A phenylalanine on a loop of archaeal elongation factor 1-beta is the landmark of this site, and the nanobody reviewed here gathers several side chains around its ring. All structures and effects described are computed, not measured, and may not reflect real binding.

Target sequence: MELNLAVNMRIMPEGVETDLNEIKEKLNGIVEKYGKVNSADAKPIAFGLKALEVVVLLNDKKGGTDEIQAEISKIFGVGEVDVTGMTLI

Starting nanobody: QLQLVESGGGLVQAGGSLRLSCTASGSAANMGWFRQGPGKEREFVAVILIPLGRIYYVDSVKGRFTISRDNAKNTLYLQMNSLKSEDTAVYYCAASIEESGDEADYWGKGTRVTVSS

Backbone model:
């Protein structure tokens, strides 16, 4: 199955002390049902706080974005998951 | 550039309350409070990420402190309840113009809070 859609997501922590690495470790188990995690990096957002910026690769006709977003939102320590962009590749 | 003016500090007994204010001369993407206690480094207290609408607190003040903002007056507030002697510090208002970044771009002069036991 061709992975031809890059979906950018930003995962906001629930709190200042949230361990982004624990969230990062759970991404593959969720995304592999639909596609592949291309990258997942902690990036500063303000005042020492960080969020995860994630790129997932999907098939544009099969989809999976909404399902991934919903499942990531259920991970302990996740405050909010935003889809920040989509690009055909 | 952006000016930040804090007020509301003072002397208060443990268990008491204070409300700090910070008036900004313009708009910011993020605003928050830091504090520096005697012999300590400046530490994060609370932030509001204005475009995102999210608020974060350091764990030691959760449930006791509330950050809020009056958008019409460009004023940031910190309501501090159930004060403890360890809250004694100079409290600084901080702001950043850009949504991303590690540190604040602008700082106030600070307002002193002393909590007596």
């Amino acid at each position: 199955m061709e992975l031809n859609l890059a979906v950018n997501m930003r995962i906001m922590p629930e709190g200042v002390e949230t361990d982004l690495n624990e969230i990062k470790e759970k991404l593959n188990g969720i995304v592999e049902k639909y596609g592949k995690v291309n990258s997942a990096d902690a990036k500063p957002i303000a005042f020492g706080l960080k969020a995860l910026e994630v790129v997932v690769l999907l098939n544009d006709k099969k989809g999976g974005t909404d399902e991934i977003q919903a499942e990531i939102s259920k991970i302990f320590g996740v405050g909010e998951v935003d889809v920040t962009g989509m690009t055909l590749i | 550039q952006l000016q930040l003016v804090e007020s509301g500090g003072g002397l208060v007994q443990a268990g008491g309350s204070l409300r700090l204010s910070c008036t900004a001369s313009g708009s910011a993407a993020n605003m928050g409070w830091f504090r520096q206690g005697p012999g300590k480094e400046r530490e994060f207290v609370a932030v509001i990420l204005i475009p995102l609408g999210r608020i974060y607190y350091v764990d030691s003040v959760k449930g006791r402190f509330t950050i809020s903002r009056d958008n019409a007056k460009n004023t940031l507030y910190l309501q501090m309840n159930s004060l403890k002697s360890e809250d004694t510090a100079v409290y600084y208002c901080a702001a950043s113009i850009e949504e991303s970044g590690d540190e604040a771009d602008y700082w106030g002069k600070g307002t002193r809070v002393t909590v007596s036991s």

Residues are numbered sequentially along each chain, not by an antibody scheme. That phenylalanine is target F47, initially surrounded by binder N30, F34, F44, V47 and A104. Binder G101 and D102 form main-chain hydrogen bonds with the target stretch from A46 to G48. On a neighbouring patch, binder L52 and R54 lie against target M12, binder R54 and Y56 hydrogen-bond to the backbone of target P13, and R54 forms a salt bridge with target E80. Each trial is compared with the reference, the best design so far, beginning with this one.

In trial 1, introducing R54P+Y56F is predicted to impair binding. The variant has no reliable placement on the target, so its contacts are unknown. Proline cannot supply arginine's salt bridge to target E80, and phenylalanine lacks the hydroxyl for bonding to target P13, so either loss could be responsible. The starting design remains the reference.

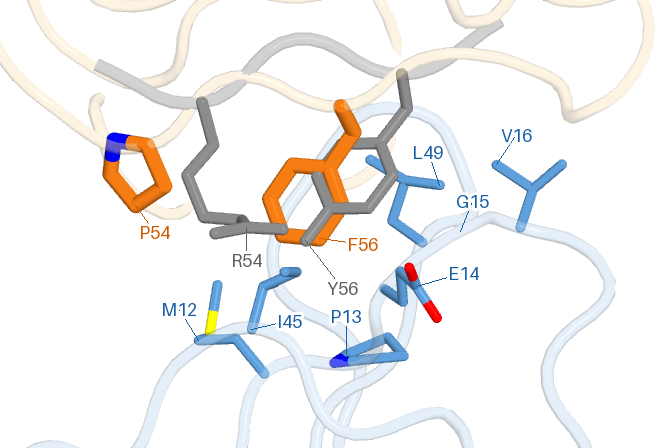
R54P+Y56F beside target M12, P13, G15 and L49, with old side chains gray, new ones orange and target residues blue. In every panel, a dashed line is a polar contact in that particular model; the text counts only contacts that most of the models share.

With R54L+Y56K+A104Y in trial 2, the modelled association deteriorates sharply. No dependable complex emerges. The edits remove the arginine and tyrosine that bond to target P13 and put a large ring where alanine meets target F47. Lost polar contacts and crowding are both plausible, and none of the edits is kept.

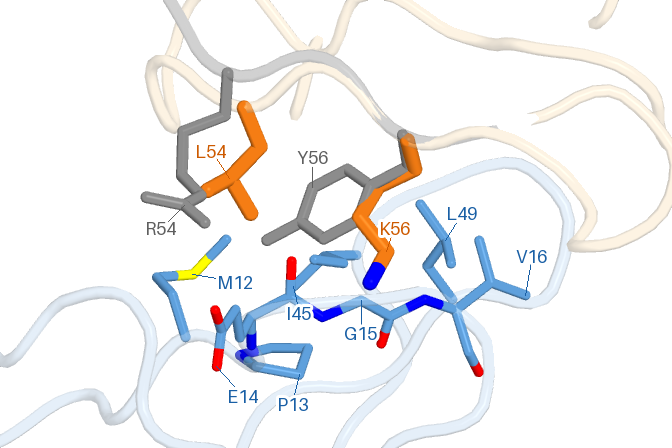
R54L+Y56K near target M12, P13, G15 and L49, with the variant laid onto the earlier design's pose.

Trial 3 applies V47I and yields a looser predicted binder. Binder residue 47 still rests against target F47, but the nanobody shifts. Binder F34 and F44 reach target L49, and F44 trades target V16 for E14, while the salt bridge from binder R54 and the hydrogen bond from binder Y56 disappear. One extra methylene beside the ring apparently displaces the neighbouring polar contacts, so valine stays.

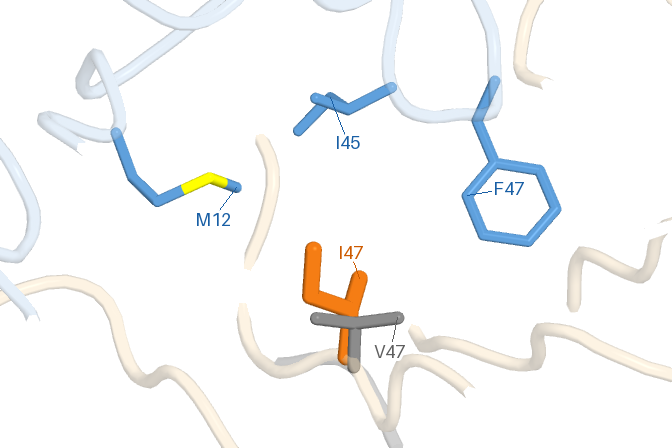
V47I with target M12, I45 and F47, the old binder laid onto the new pose.

When introduced in trial 4, Y56Q+A95V is expected to weaken binding. In the reference, binder Y56 lies across target P13, G15 and L49, whereas binder A95 only grazes target F47. Glutamine can hydrogen-bond but lacks tyrosine's broad face, and valine adds bulk near the target ring. The variant's placement is too uncertain to separate these explanations, and it is dropped.

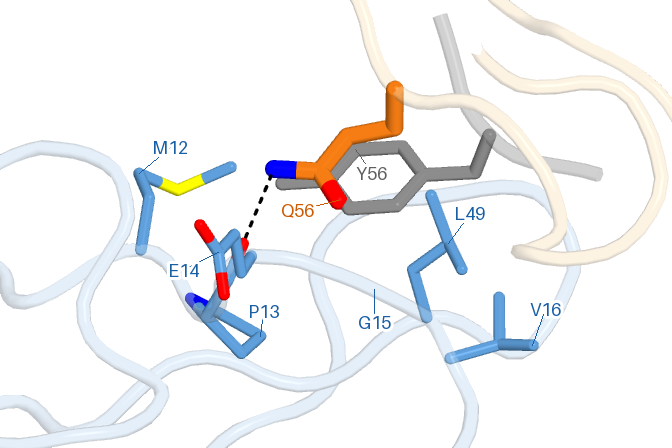
Y56Q beside target M12 through V16 and L49.

With G101T+A104P in trial 5, the computed association improves. Binder T101 keeps the main-chain bond to target A46, and binder P104 takes over alanine's contact with target F47. Binder A94 now also meets that ring, and binder S100 gains a main-chain bond to target I45. Both new residues restrict backbone motion, which may hold the loop in a suitable shape, though their separate shares are unknown. This variant becomes the reference.

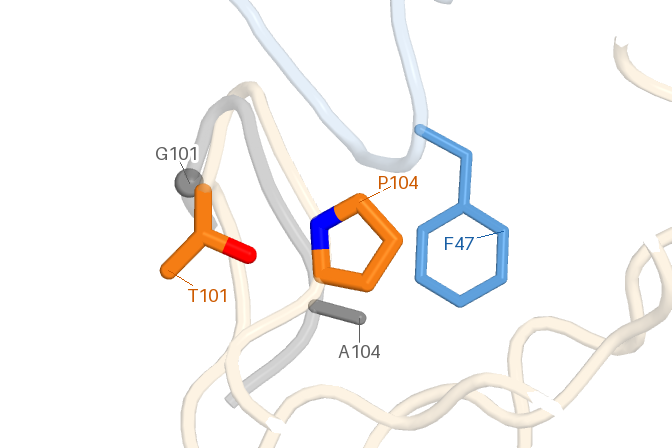
G101T+A104P with target F47.

G32E, applied in trial 6, gives a binder predicted to be looser. Where glycine only brushes target F47, glutamate hydrogen-bonds to its backbone. Binder N30 and L49 also gain contacts with target I45, but binder N30, F44 and V47 all lose their packing against F47. The new contacts seem a poor exchange for enclosing the ring, and glycine is retained.

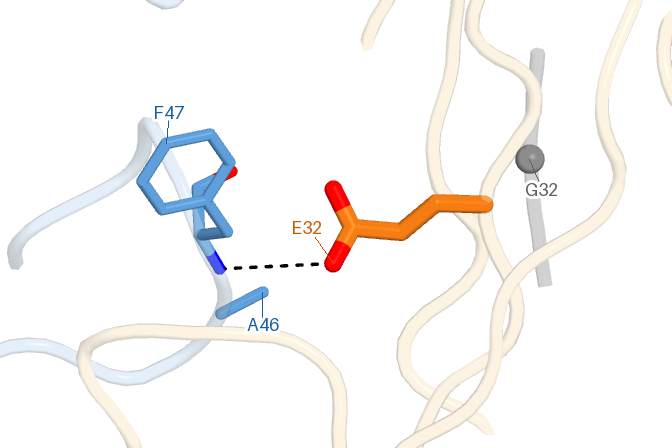
G32E next to target A46 and F47.

In trial 7, R54H+T101W is predicted to impair binding severely. Histidine is shorter than arginine and mostly neutral, making it an unlikely salt-bridge partner for target E80. Tryptophan adds considerable bulk where the binder backbone pairs with target A46. Without a trustworthy bound structure, both explanations remain conjecture. The reference is unchanged.

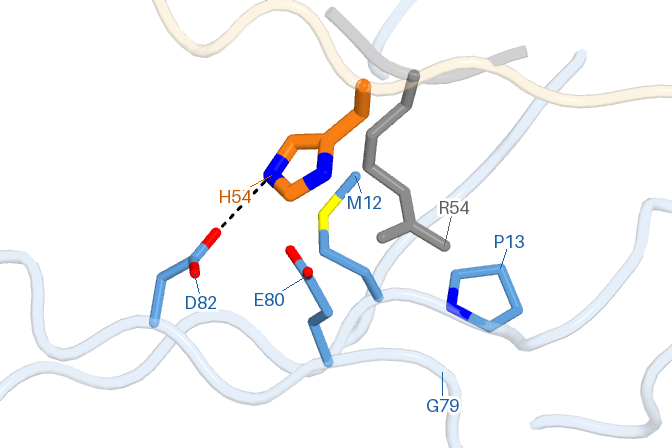
R54H among target M12, P13, G79, E80 and D82.

With I55T+E99P+T101S in trial 8, the modelled association falls off steeply. Binder position 55 has no stable contact before or after, and position 99 stays at the fringe of target I45. Binder S101, however, lacks threonine's main-chain bond to target A46. Binder S100 also loses its bond to target I45, and binder A94 leaves target F47. Proline, serine or both may reshape the loop, and all three edits are discarded.

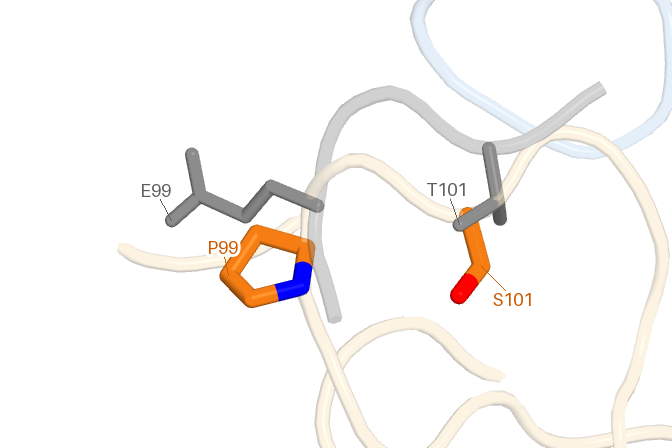
E99P+T101S, with no target residue close enough to be drawn.

Trial 9 applies L49F+S96L and yields a much looser predicted binder. In the reference, binder L49 only skims target M12, I45 and A46, and binder S96 skims target F47. Such light contact need not mean there is room to fill, and the larger side chains may crowd the site or the binder's own loops. The variant cannot be placed reliably and is set aside.

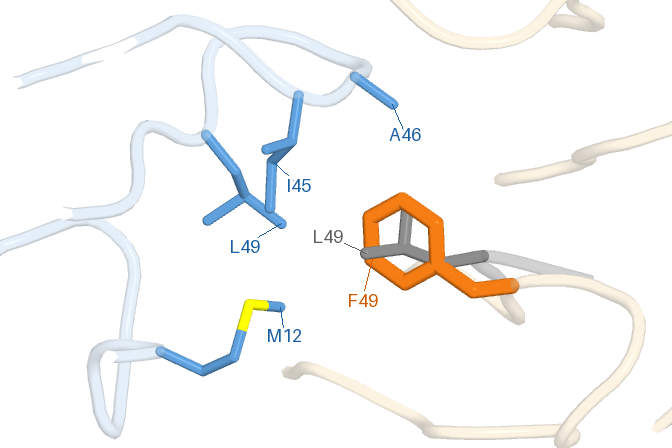
Binder edit L49F near target M12, I45, A46 and L49.

Introducing R54K+T101F+D102L in trial 10 is expected to weaken binding greatly. Lysine keeps the charge facing target E80 but has less reach than arginine. The other edits put hydrophobic side chains on the segment whose backbone pairs with target A46 to G48, possibly changing its shape. No convincing pose is available to test either idea, and the reference stands.

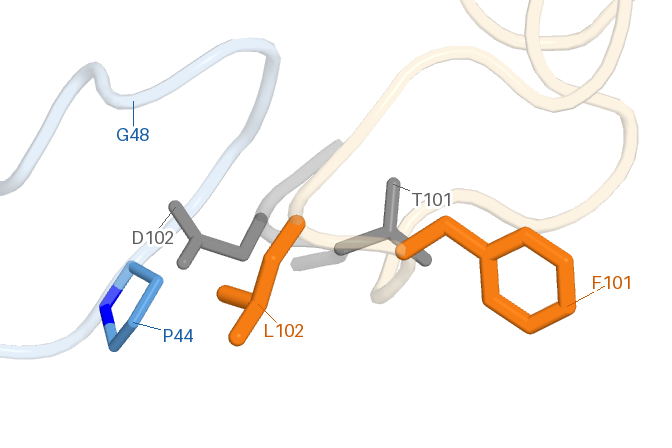
T101F+D102L beside target P44 and G48.

With A28V+R54F+S100F in trial 11, the computed association strengthens. Binder F100 preserves the main-chain bond to target I45 and adds packing against I45 and R10, whose side chains both offer surface for a ring. Binder F54 lies against target M12 and E80 without the salt bridge, and position 28 makes no lasting contact in either form. The new packing at 100 is the likeliest benefit, although it is not isolated. All three edits enter the reference.

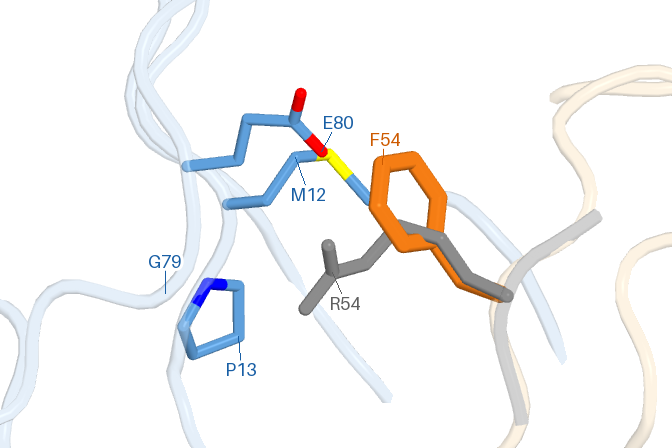
R54F with target M12, P13, G79 and E80.

A94V, applied in trial 12, yields a binder predicted to be about equivalent to the reference. Valine contacts target F47 as alanine does, and binder Y56 picks up target V16. This edge of the pocket seems to accept a slightly larger side chain without benefiting from it, so alanine stays.

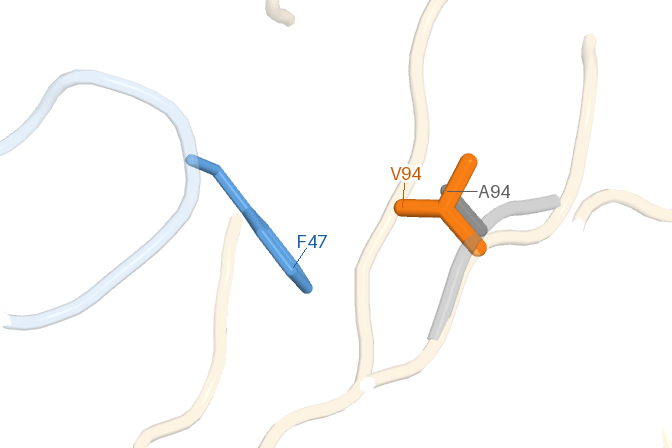
A94V beside target F47.

In trial 13, L49V+S96D+D102G is predicted to impair binding heavily. Binder V49 retains only a glancing contact with target A46, and binder D96 brings a carboxylate against target F47. Binder G102 keeps the main-chain bonds to target F47 and G48 but gives up packing on P44, while binder T101 loses its bond to target A46. A more flexible loop, lost packing or a charge beside the ring could each contribute. None of the edits is carried forward.

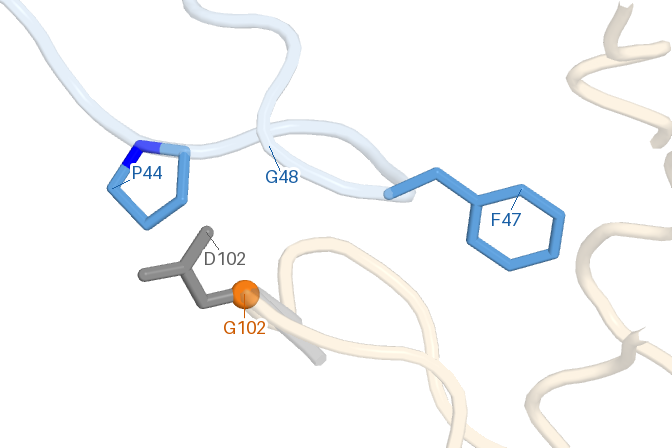
D102G with target P44, F47 and G48.

With F54R in trial 14, the modelled association improves. Arginine keeps the contact with target M12, adds G79, hydrogen-bonds to the P13 backbone and restores the E80 salt bridge. Its aliphatic stem and charged tip appear to suit this mixed patch better than a ring does. The result also implies that the gain in trial 11 comes from A28V, S100F or both. The reference now carries R54 again.

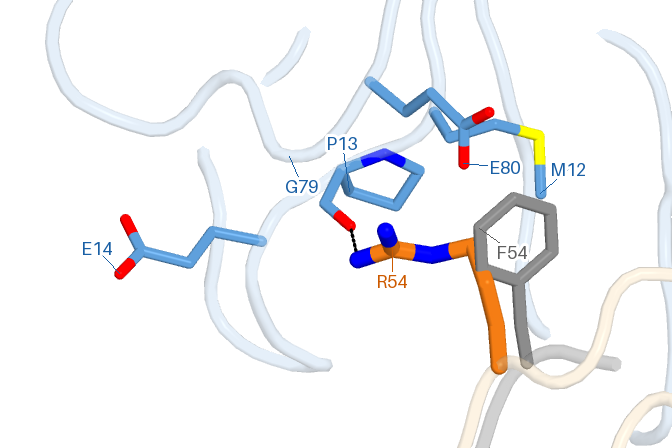
F54R among target M12, P13, E14, G79 and E80.

Trial 15 applies M31H+S96D and gives a binder expected to roughly match the reference. Both positions make only marginal contact with target F47, before and after. Aspartate at 96 thus seems tolerable here, which suggests it is not the sole cause of the loss in trial 13, though the backgrounds differ. Neither edit is adopted.

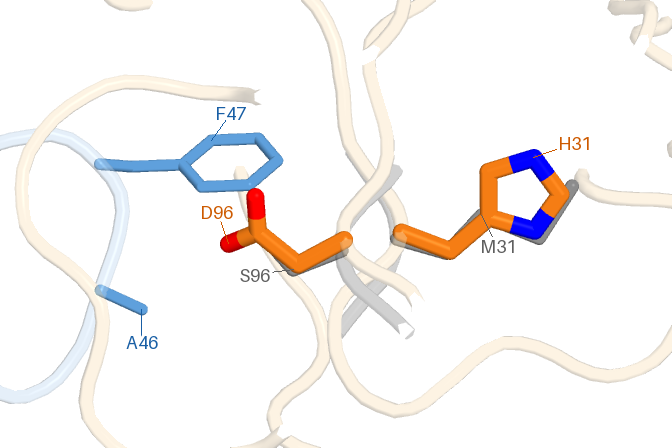
M31H+S96D near target A46 and F47.

When introduced in trial 16, G32L+F100W greatly weakens predicted binding. Binder W100 spreads over target R10, K43, I45 and E53 but loses the main-chain bond to I45. Binder L32 hardly engages the target, while binder N30 and F44 come away from target F47. That echoes G32E and suggests that a side chain at 32 disturbs the pocket, although tryptophan may share the blame. The reference is kept.

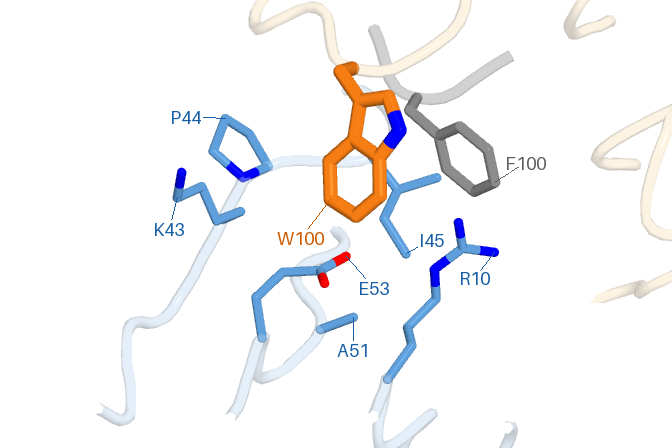
F100W with target R10, K43, I45 and E53.

With M31W+L52F in trial 17, the computed association deteriorates sharply. Binder W31 remains peripheral to target F47, and binder F52 loses leucine's contact with target M12. Binder A94 also parts from target F47, and binder T101 from its bond to target A46. The larger rings may rearrange the binding loops, but the contacts do not show which edit does so. Both are dropped.

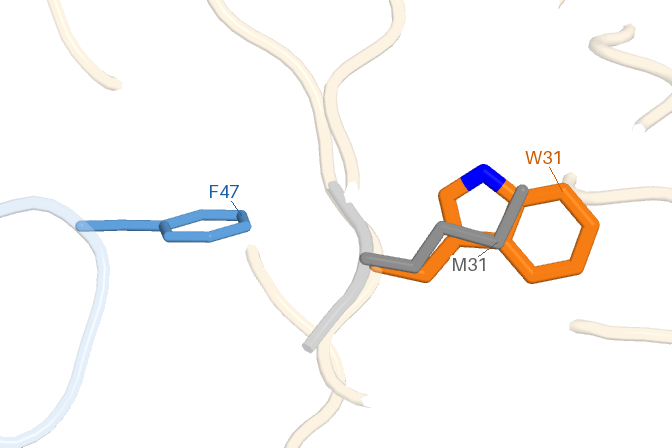
M31W near target F47.

The best design overall is the reference from trial 14. It differs from the start by A28V+S100F+G101T+A104P, is predicted to bind far better, and has a confidently modelled interface.

Final nanobody: QLQLVESGGGLVQAGGSLRLSCTASGSVANMGWFRQGPGKEREFVAVILIPLGRIYYVDSVKGRFTISRDNAKNTLYLQMNSLKSEDTAVYYCAASIEEFTDEPDYWGKGTRVTVSS

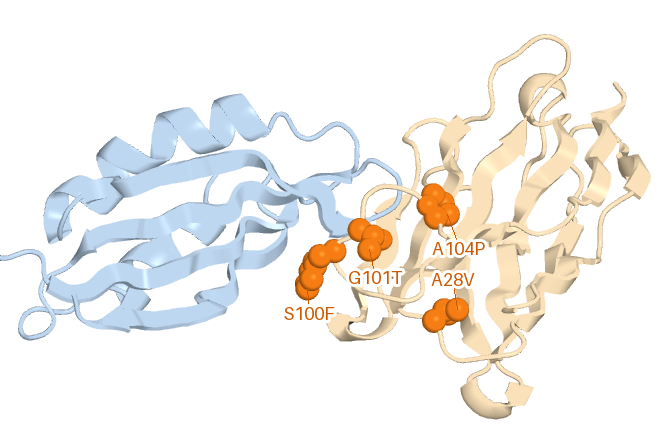
The whole final complex, with the target pale blue, the binder pale orange and side chains that differ from the start as orange spheres.

The predictions favor a close-fitting, largely nonpolar pocket around target F47, built from binder N30, F34, F44, V47, A94 and P104. Extra bulk brings no gain there: valine is tolerated at 94, isoleucine at 47 shifts the pose, and both variants that replace G32 lose packing on the ring.

Along target I45 to G48, they favor main-chain pairing with binder residues 100 to 102. The preferred loop has phenylalanine at 100 against target R10 and I45, threonine at 101, aspartate at 102 against target P44, and proline at 104. These residues are tested only in combinations, but variants seen to lose part of that backbone pairing all fare much worse.

Around target M12, P13 and E80, the clearest preference is for arginine at binder 54, which combines packing, hydrogen bonding and a complementary charge. Leucine at 52 and tyrosine at 56 are also worth keeping, on less direct evidence. Overall, the predictions argue against crowding the pocket, disturbing the paired loop, or accepting new peripheral contacts at the cost of these central ones.